The target is a plasmid stabilization protein from Bacteroidota.

Target sequence: MKTKIKEFIGEIENAETIDEIHNVKKLKGYSTAYRWRTGDYRLGFYKDDNGIELARFVKRNDIYKVFP

Starting minibinder: MDIIARLFRKGKNLYLVTFDDNGKAFVYRYDKKTGSLTFVSKSSKSYDYDPKSAEKRRKVRELIAKEFGLDDPFSIQ

In silico complex, binder last:
Amino acid sequence: MKTKIKEFIGEIENAETIDEIHNVKKLKGYSTAYRWRTGDYRLGFYKDDNGIELARFVKRNDIYKVFP
Amino acid sequence: MDIIARLFRKGKNLYLVTFDDNGKAFVYRYDKKTGSLTFVSKSSKSYDYDPKSAEKRRKVRELIAKEFGLDDPFSIQ
Repeated sequence: MKTKIKEFIGEIENAETIDEIHNVKKLKGYSTAYRWRTGDYRLGFYKDDNGIELARFVKRNDIYKVFP
Repeated sequence: MDIIARLFRKGKNLYLVTFDDNGKAFVYRYDKKTGSLTFVSKSSKSYDYDPKSAEKRRKVRELIAKEFGLDDPFSIQ
């Protein structure tokens, strides 16, 4: 978990827009909810103009049950 | 598992604030040169953080910024 979180932080530190980050999708039907894919895992996070909040880091089969 | 975490920027530095099961906050500094997280501080109080509540996320964000002197939430376009 800690290694993958560092990887994600590195991606967003180097990005100007969310579209520059590979393996990120905005969740349909939600205004600020996103998912980042890494291997068998998914990082659910919220993003708006005022911040990024990391909420869930779970296996791909579990993300839709617990996030958003 | 749950990552209950918020990104903040202060000056040139990026910070990660995480929460444990008791609502205590842990502050880490991200070092872009090494890609490492270095522990900086632990909160003196517990926070009522709930990742499913936008209102609680907003309130806790403001309280954390005040307690740790973190100037801005971090975001991108």

All structures and binding outcomes here are computed, and none has been measured.

## Round 1

Problem: Does the binder lose affinity with Ala5→Leu and Leu16→Trp?

Solution: Yes, predicted affinity falls sharply. In the starting binder, Ala5 rests against target Leu54 and Leu16 against target Ile9. The variant has no reliable modelled placement, perhaps because one or both larger side chains crowd this surface. The starting design remains the running best.

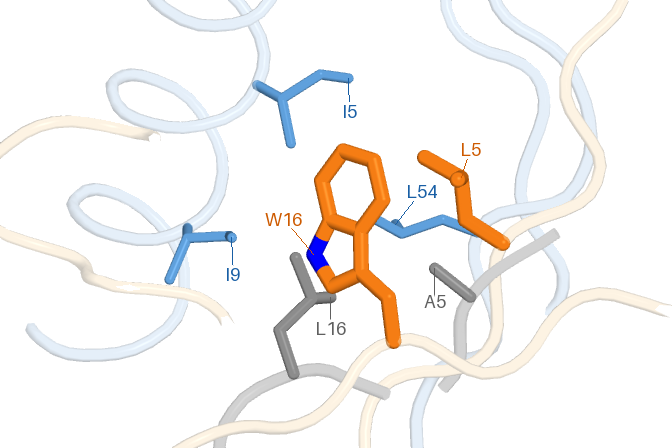
Ala5→Leu and Leu16→Trp, old side chains gray and new ones orange, with target Ile5, Ile9 and Leu54 in blue. Each close-up shows one of several predicted models, with close polar atoms joined by dashes; the text follows the consensus of the predictions, so the two can differ.

## Round 2

Problem: Does Lys33→Asn weaken or strengthen the association?

Solution: Neither, by prediction. This binder loop position makes no lasting target contact with either side chain. The substitution is not kept.

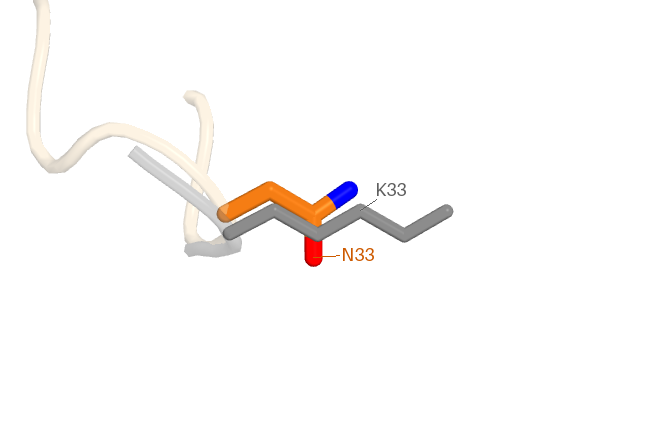
Lys33→Asn, with no target residue near enough to draw.

## Round 3

Problem: Which direction does binding move with Arg9→Glu?

Solution: Predicted binding moves steeply downward. Arg9, on the binder's first strand, forms a salt bridge with target Glu13. Glutamate would put like charges together, which may explain why the variant cannot be placed with confidence. Arg9 stays.

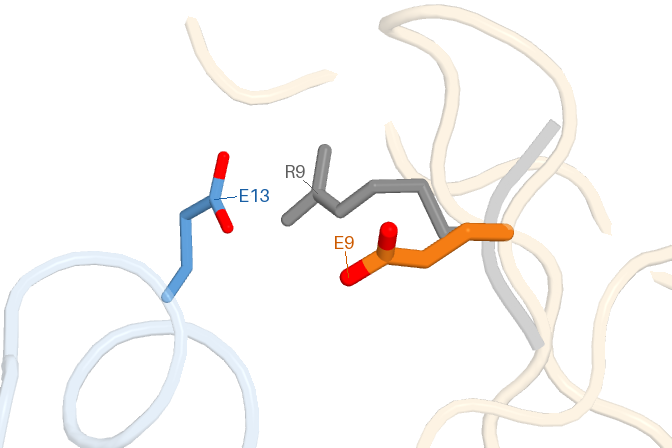
Arg9→Glu, laid onto the earlier design's pose, beside target Glu13.

## Round 4

Problem: Are Ile4→Asn and Pro73→Asn predicted to strengthen or weaken binding?

Solution: They are predicted to strengthen it. On the binder's first strand, Ile4 only grazes target Leu54, whereas Asn4 makes a backbone hydrogen bond with it. Loop position 73 eases away from target Asn50, and binder Tyr30 gains contact with target Gly10 and Glu13. Better strand pairing may contribute, but neither substitution can be credited alone. Both enter the running best.

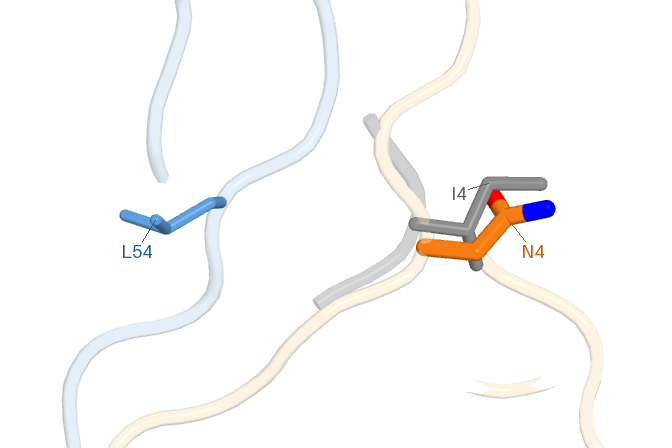
Ile4→Asn beside target Leu54.

## Round 5

Problem: After Asn4→Ile and Ser75→His, how well does this binder bind?

Solution: Far less well, by prediction. Binder position 4 loses its hydrogen bond to target Leu54. In the binder's terminal loop, His75 still touches target Asp49 but lacks serine's hydrogen bond to the Asp48 backbone and its contact with Gly51. A small polar residue may fit this turn better. Both substitutions are dropped.

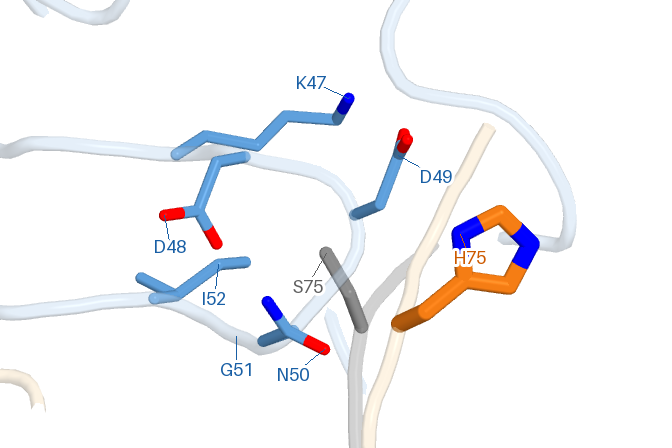
Ser75→His along target Lys47 to Ile52.

## Round 6

Problem: Does the variant with Asn4→Met and Arg6→Leu lose affinity?

Solution: No, predicted affinity is preserved. Binder Met4 only brushes target Leu54. Leu6 still lies against target Glu53 but loses arginine's salt bridge there and its hydrogen bond to target Asn50. New packing elsewhere, including binder Leu14 against target Ile12, may compensate. The running best is unchanged.

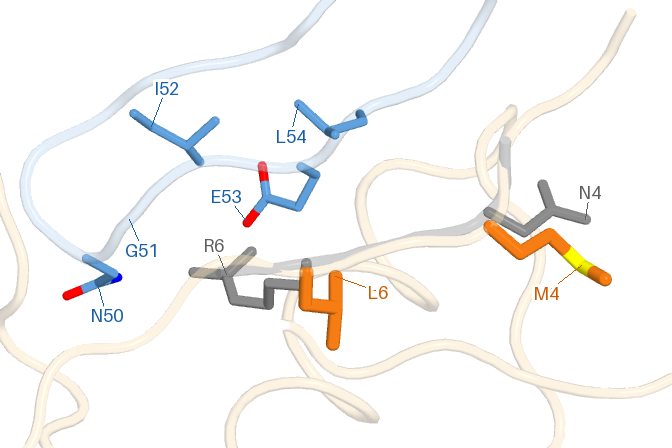
Arg6→Leu and Asn4→Met along target Asn50 to Leu54.

## Round 7

Problem: Does Ala5→Gly weaken or strengthen the association?

Solution: It strengthens the modelled association. The backbone hydrogen bond to target Leu54 persists, while binder Met1 shifts from target Met1 to Lys2 and Ile5. Removing the methyl group may let the first strand settle differently, though the local contacts do not explain the gain. Gly5 joins the running best.

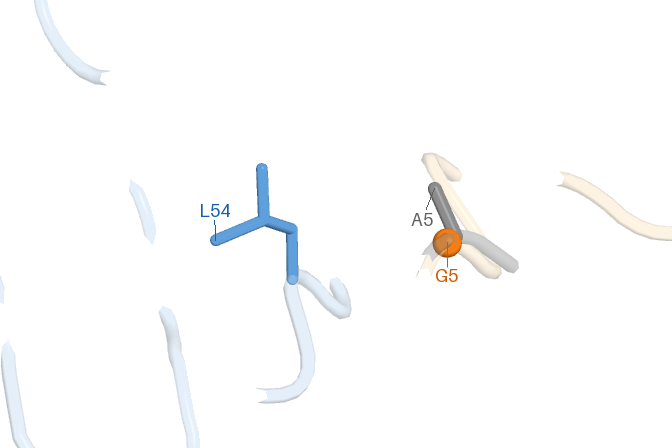
Ala5→Gly beside target Leu54.

## Round 8

Problem: Which direction does binding move with Met1→Phe and Ile76→Asp?

Solution: Sharply downward, in the prediction. Binder Phe1 keeps the backbone hydrogen bond to target Phe57. At the binder's other end, Ile76 nestles among target Ala15, Thr17, Ile18, Lys47 and Ile52, whereas Asp76 holds none of them. A charge probably suits this largely nonpolar pocket poorly, although Phe1 may share the blame. Neither is kept.

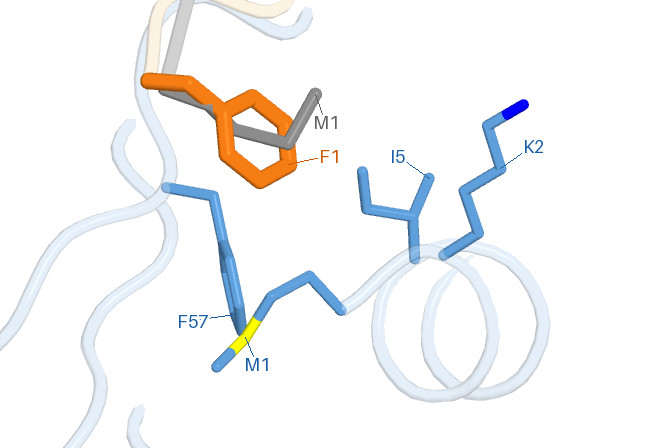
Met1→Phe with target Met1, Lys2, Ile5 and Phe57.

## Round 9

Problem: Are Arg57→Asn and Ser75→Arg predicted to strengthen or weaken binding?

Solution: They are predicted to weaken it greatly. On the binder's helix, position 57 trades packing against target Tyr46 and Glu53 for a hydrogen bond to Glu53. Arg75 loses serine's hold on target Asp48, Asp49 and Gly51. This again suggests that bulk fits the turn poorly, without isolating the cause. Both are dropped.

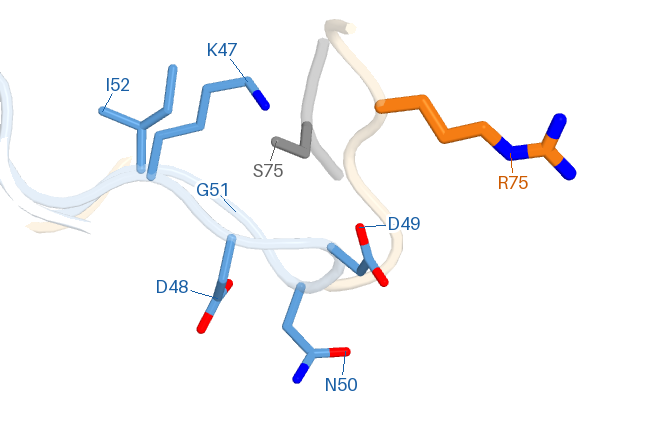
Ser75→Arg along target Lys47 to Ile52.

## Round 10

Problem: After Leu14→Ile and Arg61→Met, how well does this binder bind?

Solution: It is expected to bind much less well. Ile14, on the binder's second strand, keeps contact with target Glu13 and adds Ile9. Helix position 61 loses a faint touch on target Asn50. These local changes do not explain so large a drop. The running best stands.

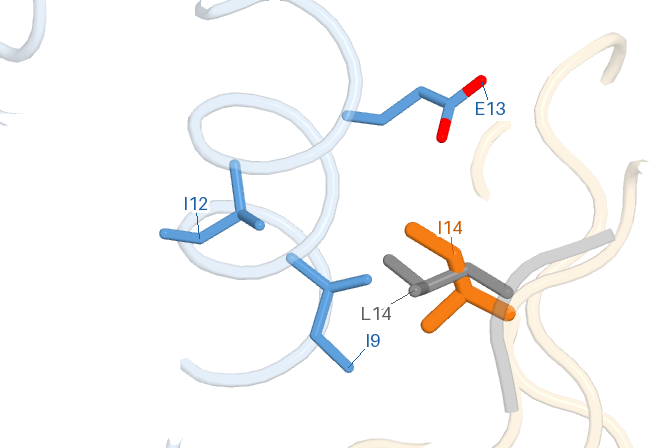
Leu14→Ile with target Ile9, Ile12 and Glu13.

## Round 11

Problem: Does the variant with Arg9→Asn and Arg61→Met lose affinity?

Solution: Yes, much predicted affinity is lost. Short, neutral Asn9 cannot replace the salt bridge to target Glu13, a plausible cause. Met61 has no lasting target contact, but it also features in the previous round's decline and may contribute. Neither is kept.

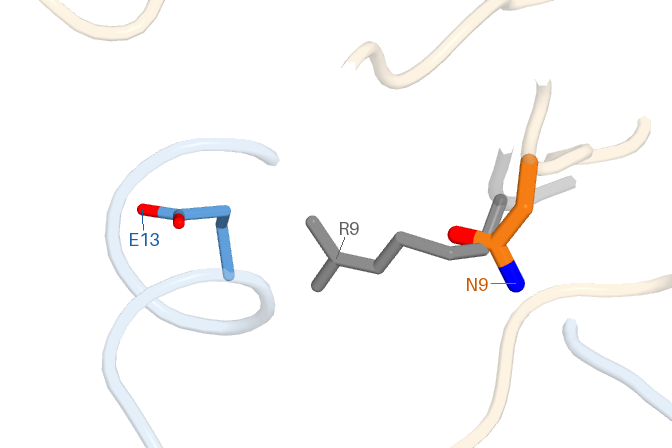
Arg9→Asn beside target Glu13.

## Round 12

Problem: Do Arg9→Gln and Thr18→Asn weaken or strengthen the association?

Solution: They greatly weaken the predicted association, leaving no dependable placement. In the running best, second-strand Thr18 only skims target Met1, while Arg9 pairs with target Glu13. Losing the positive charge is an explanation consistent with the other Arg9 variants. Both substitutions are discarded.

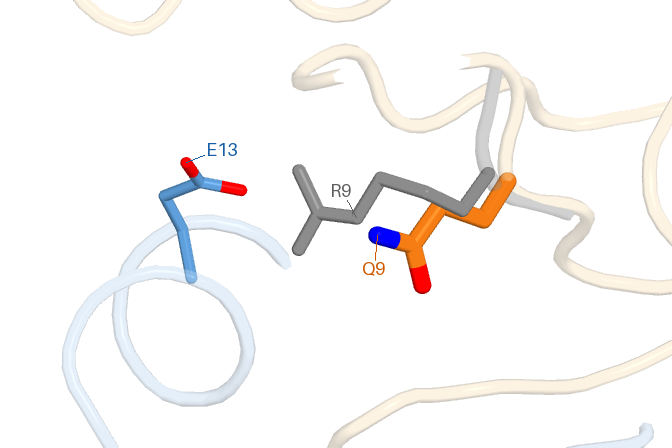
Arg9→Gln beside target Glu13.

## Round 13

Problem: Which direction does binding move with Asp2→Ser and Lys52→Ile?

Solution: Computed binding moves downward. Ser2 gives up the salt bridge to target Arg56, and neighbouring binder Met1 loses its backbone hydrogen bond to target Phe57. Ile52, in a binder loop, gains packing against target Tyr46, apparently too little to compensate. Neither is carried forward.

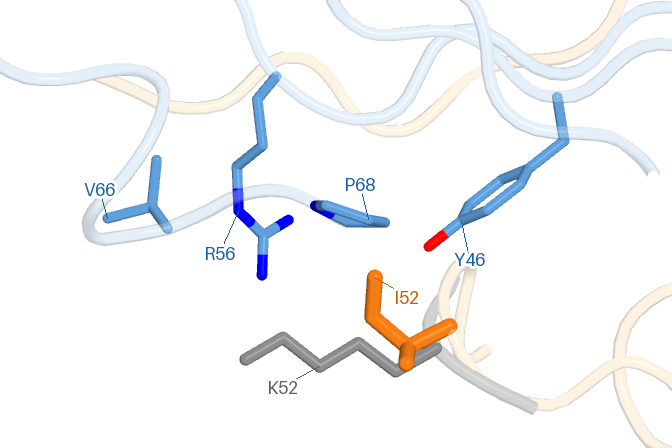
Lys52→Ile with target Tyr46, Arg56, Val66 and Pro68.

## Round 14

Problem: Are Asp2→Glu and Arg61→Gly predicted to strengthen or weaken binding?

Solution: They are predicted to strengthen it. Glu2 preserves the salt bridge to target Arg56 with a longer reach, and Gly61 makes no lasting target contact. Binder Lys52 gains a hydrogen bond to the backbone of target Pro68. The longer acid may fit better, but the two effects cannot be separated. Both enter the running best.

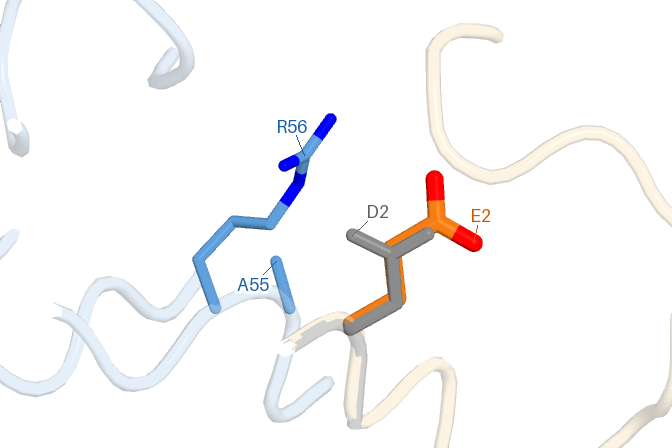
Asp2→Glu with target Ala55 and Arg56.

## Round 15

Problem: After Leu63→Lys, how well does this binder bind?

Solution: About as well as before, by prediction. Neither side chain at this binder helix position engages the target, which probably explains why the added charge matters little. Leu63 stays.

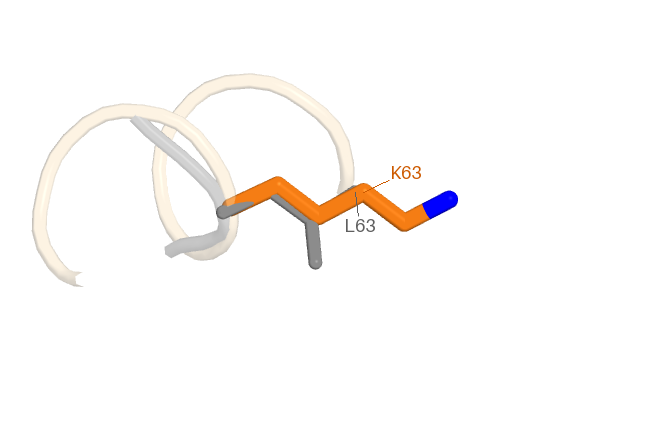
Leu63→Lys, with no target residue close enough to show.

## Round 16

Problem: Does the variant with Gly5→Tyr and Leu16→Gly lose affinity?

Solution: Yes, predicted affinity drops steeply. Tyr5 keeps the backbone hydrogen bond and adds packing against target Met1 and Leu54. However, binder positions 16 and 7 both lose contact with target Ile9. Uncovering that hydrophobic side chain, adding bulk at position 5, or both may be responsible. The running best stands.

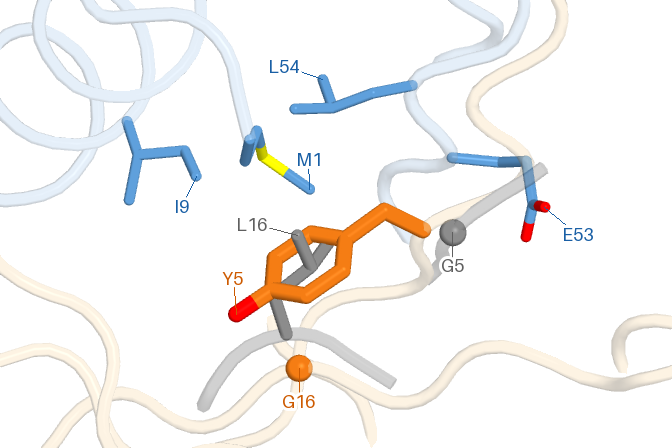
Gly5→Tyr and Leu16→Gly with target Met1, Ile9, Glu53 and Leu54.

## Round 17

Problem: Does Tyr30→Val weaken or strengthen the association?

Solution: It greatly weakens the modelled association. From the binder's third strand, Tyr30 spans Ile9, Gly10 and Glu13 on the target helix. Valine reaches only Ile9, and binder Leu16 loses its contact there. The broad ring probably covers the flat patch at target Gly10 as valine cannot. Tyr30 stays.

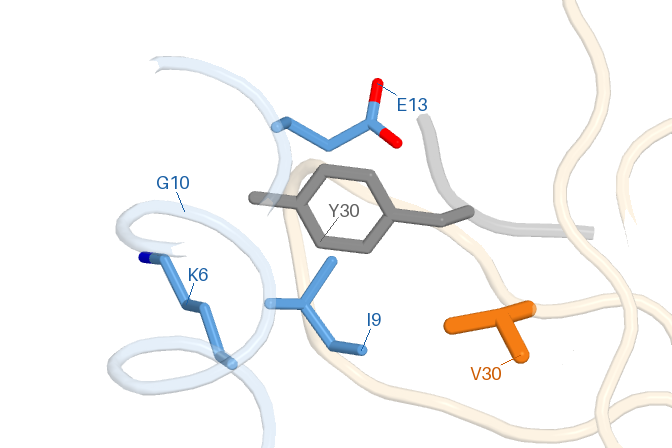
Tyr30→Val with target Lys6, Ile9, Gly10 and Glu13.

## The final design

The overall best comes from round 14 and carries Asp2→Glu, Ile4→Asn, Ala5→Gly, Arg61→Gly and Pro73→Asn. It is predicted to bind far better than the starting design, with a confidently modelled interface.

Final sequence: MEINGRLFRKGKNLYLVTFDDNGKAFVYRYDKKTGSLTFVSKSSKSYDYDPKSAEKRRKVGELIAKEFGLDDNFSIQ

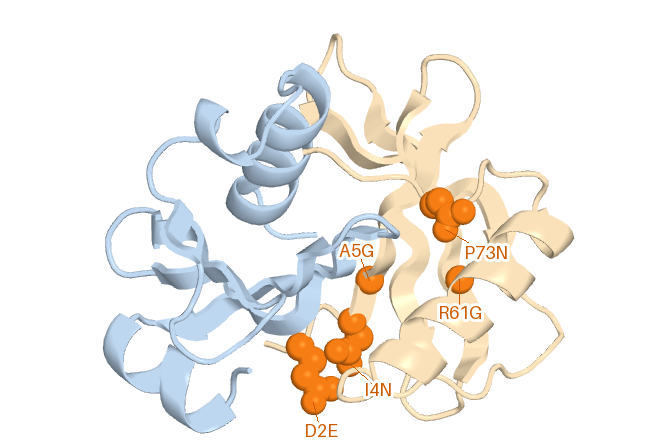
The final complex, target pale blue and binder pale orange, with side chains that differ from the start as orange spheres.

## What this target wants

The predictions favor a binder whose first residues pair, backbone to backbone, with target Ile52 to Phe57, with glycine at binder position 5. Around this strand they favor hydrophobic cover for the target helix, supplied by binder Ile3, Leu7, Leu16 and the aromatic Tyr30. They also favor complementary charges: an acid at binder position 2 for target Arg56, and arginine at position 9 for target Glu13. In the binder's tail, small polar Ser75 fits the target turn at Asp48, while nonpolar Ile76 lodges beside target Ile18.

The clearest things to avoid, each tested alone, are reversing the charge of binder Arg9 and shrinking Tyr30. With less certainty, because the substitutions come in pairs, the predictions also disfavor bulk at binder positions 5 and 75, large size changes at 16, loss of the acid at 2, and a negative charge at 76.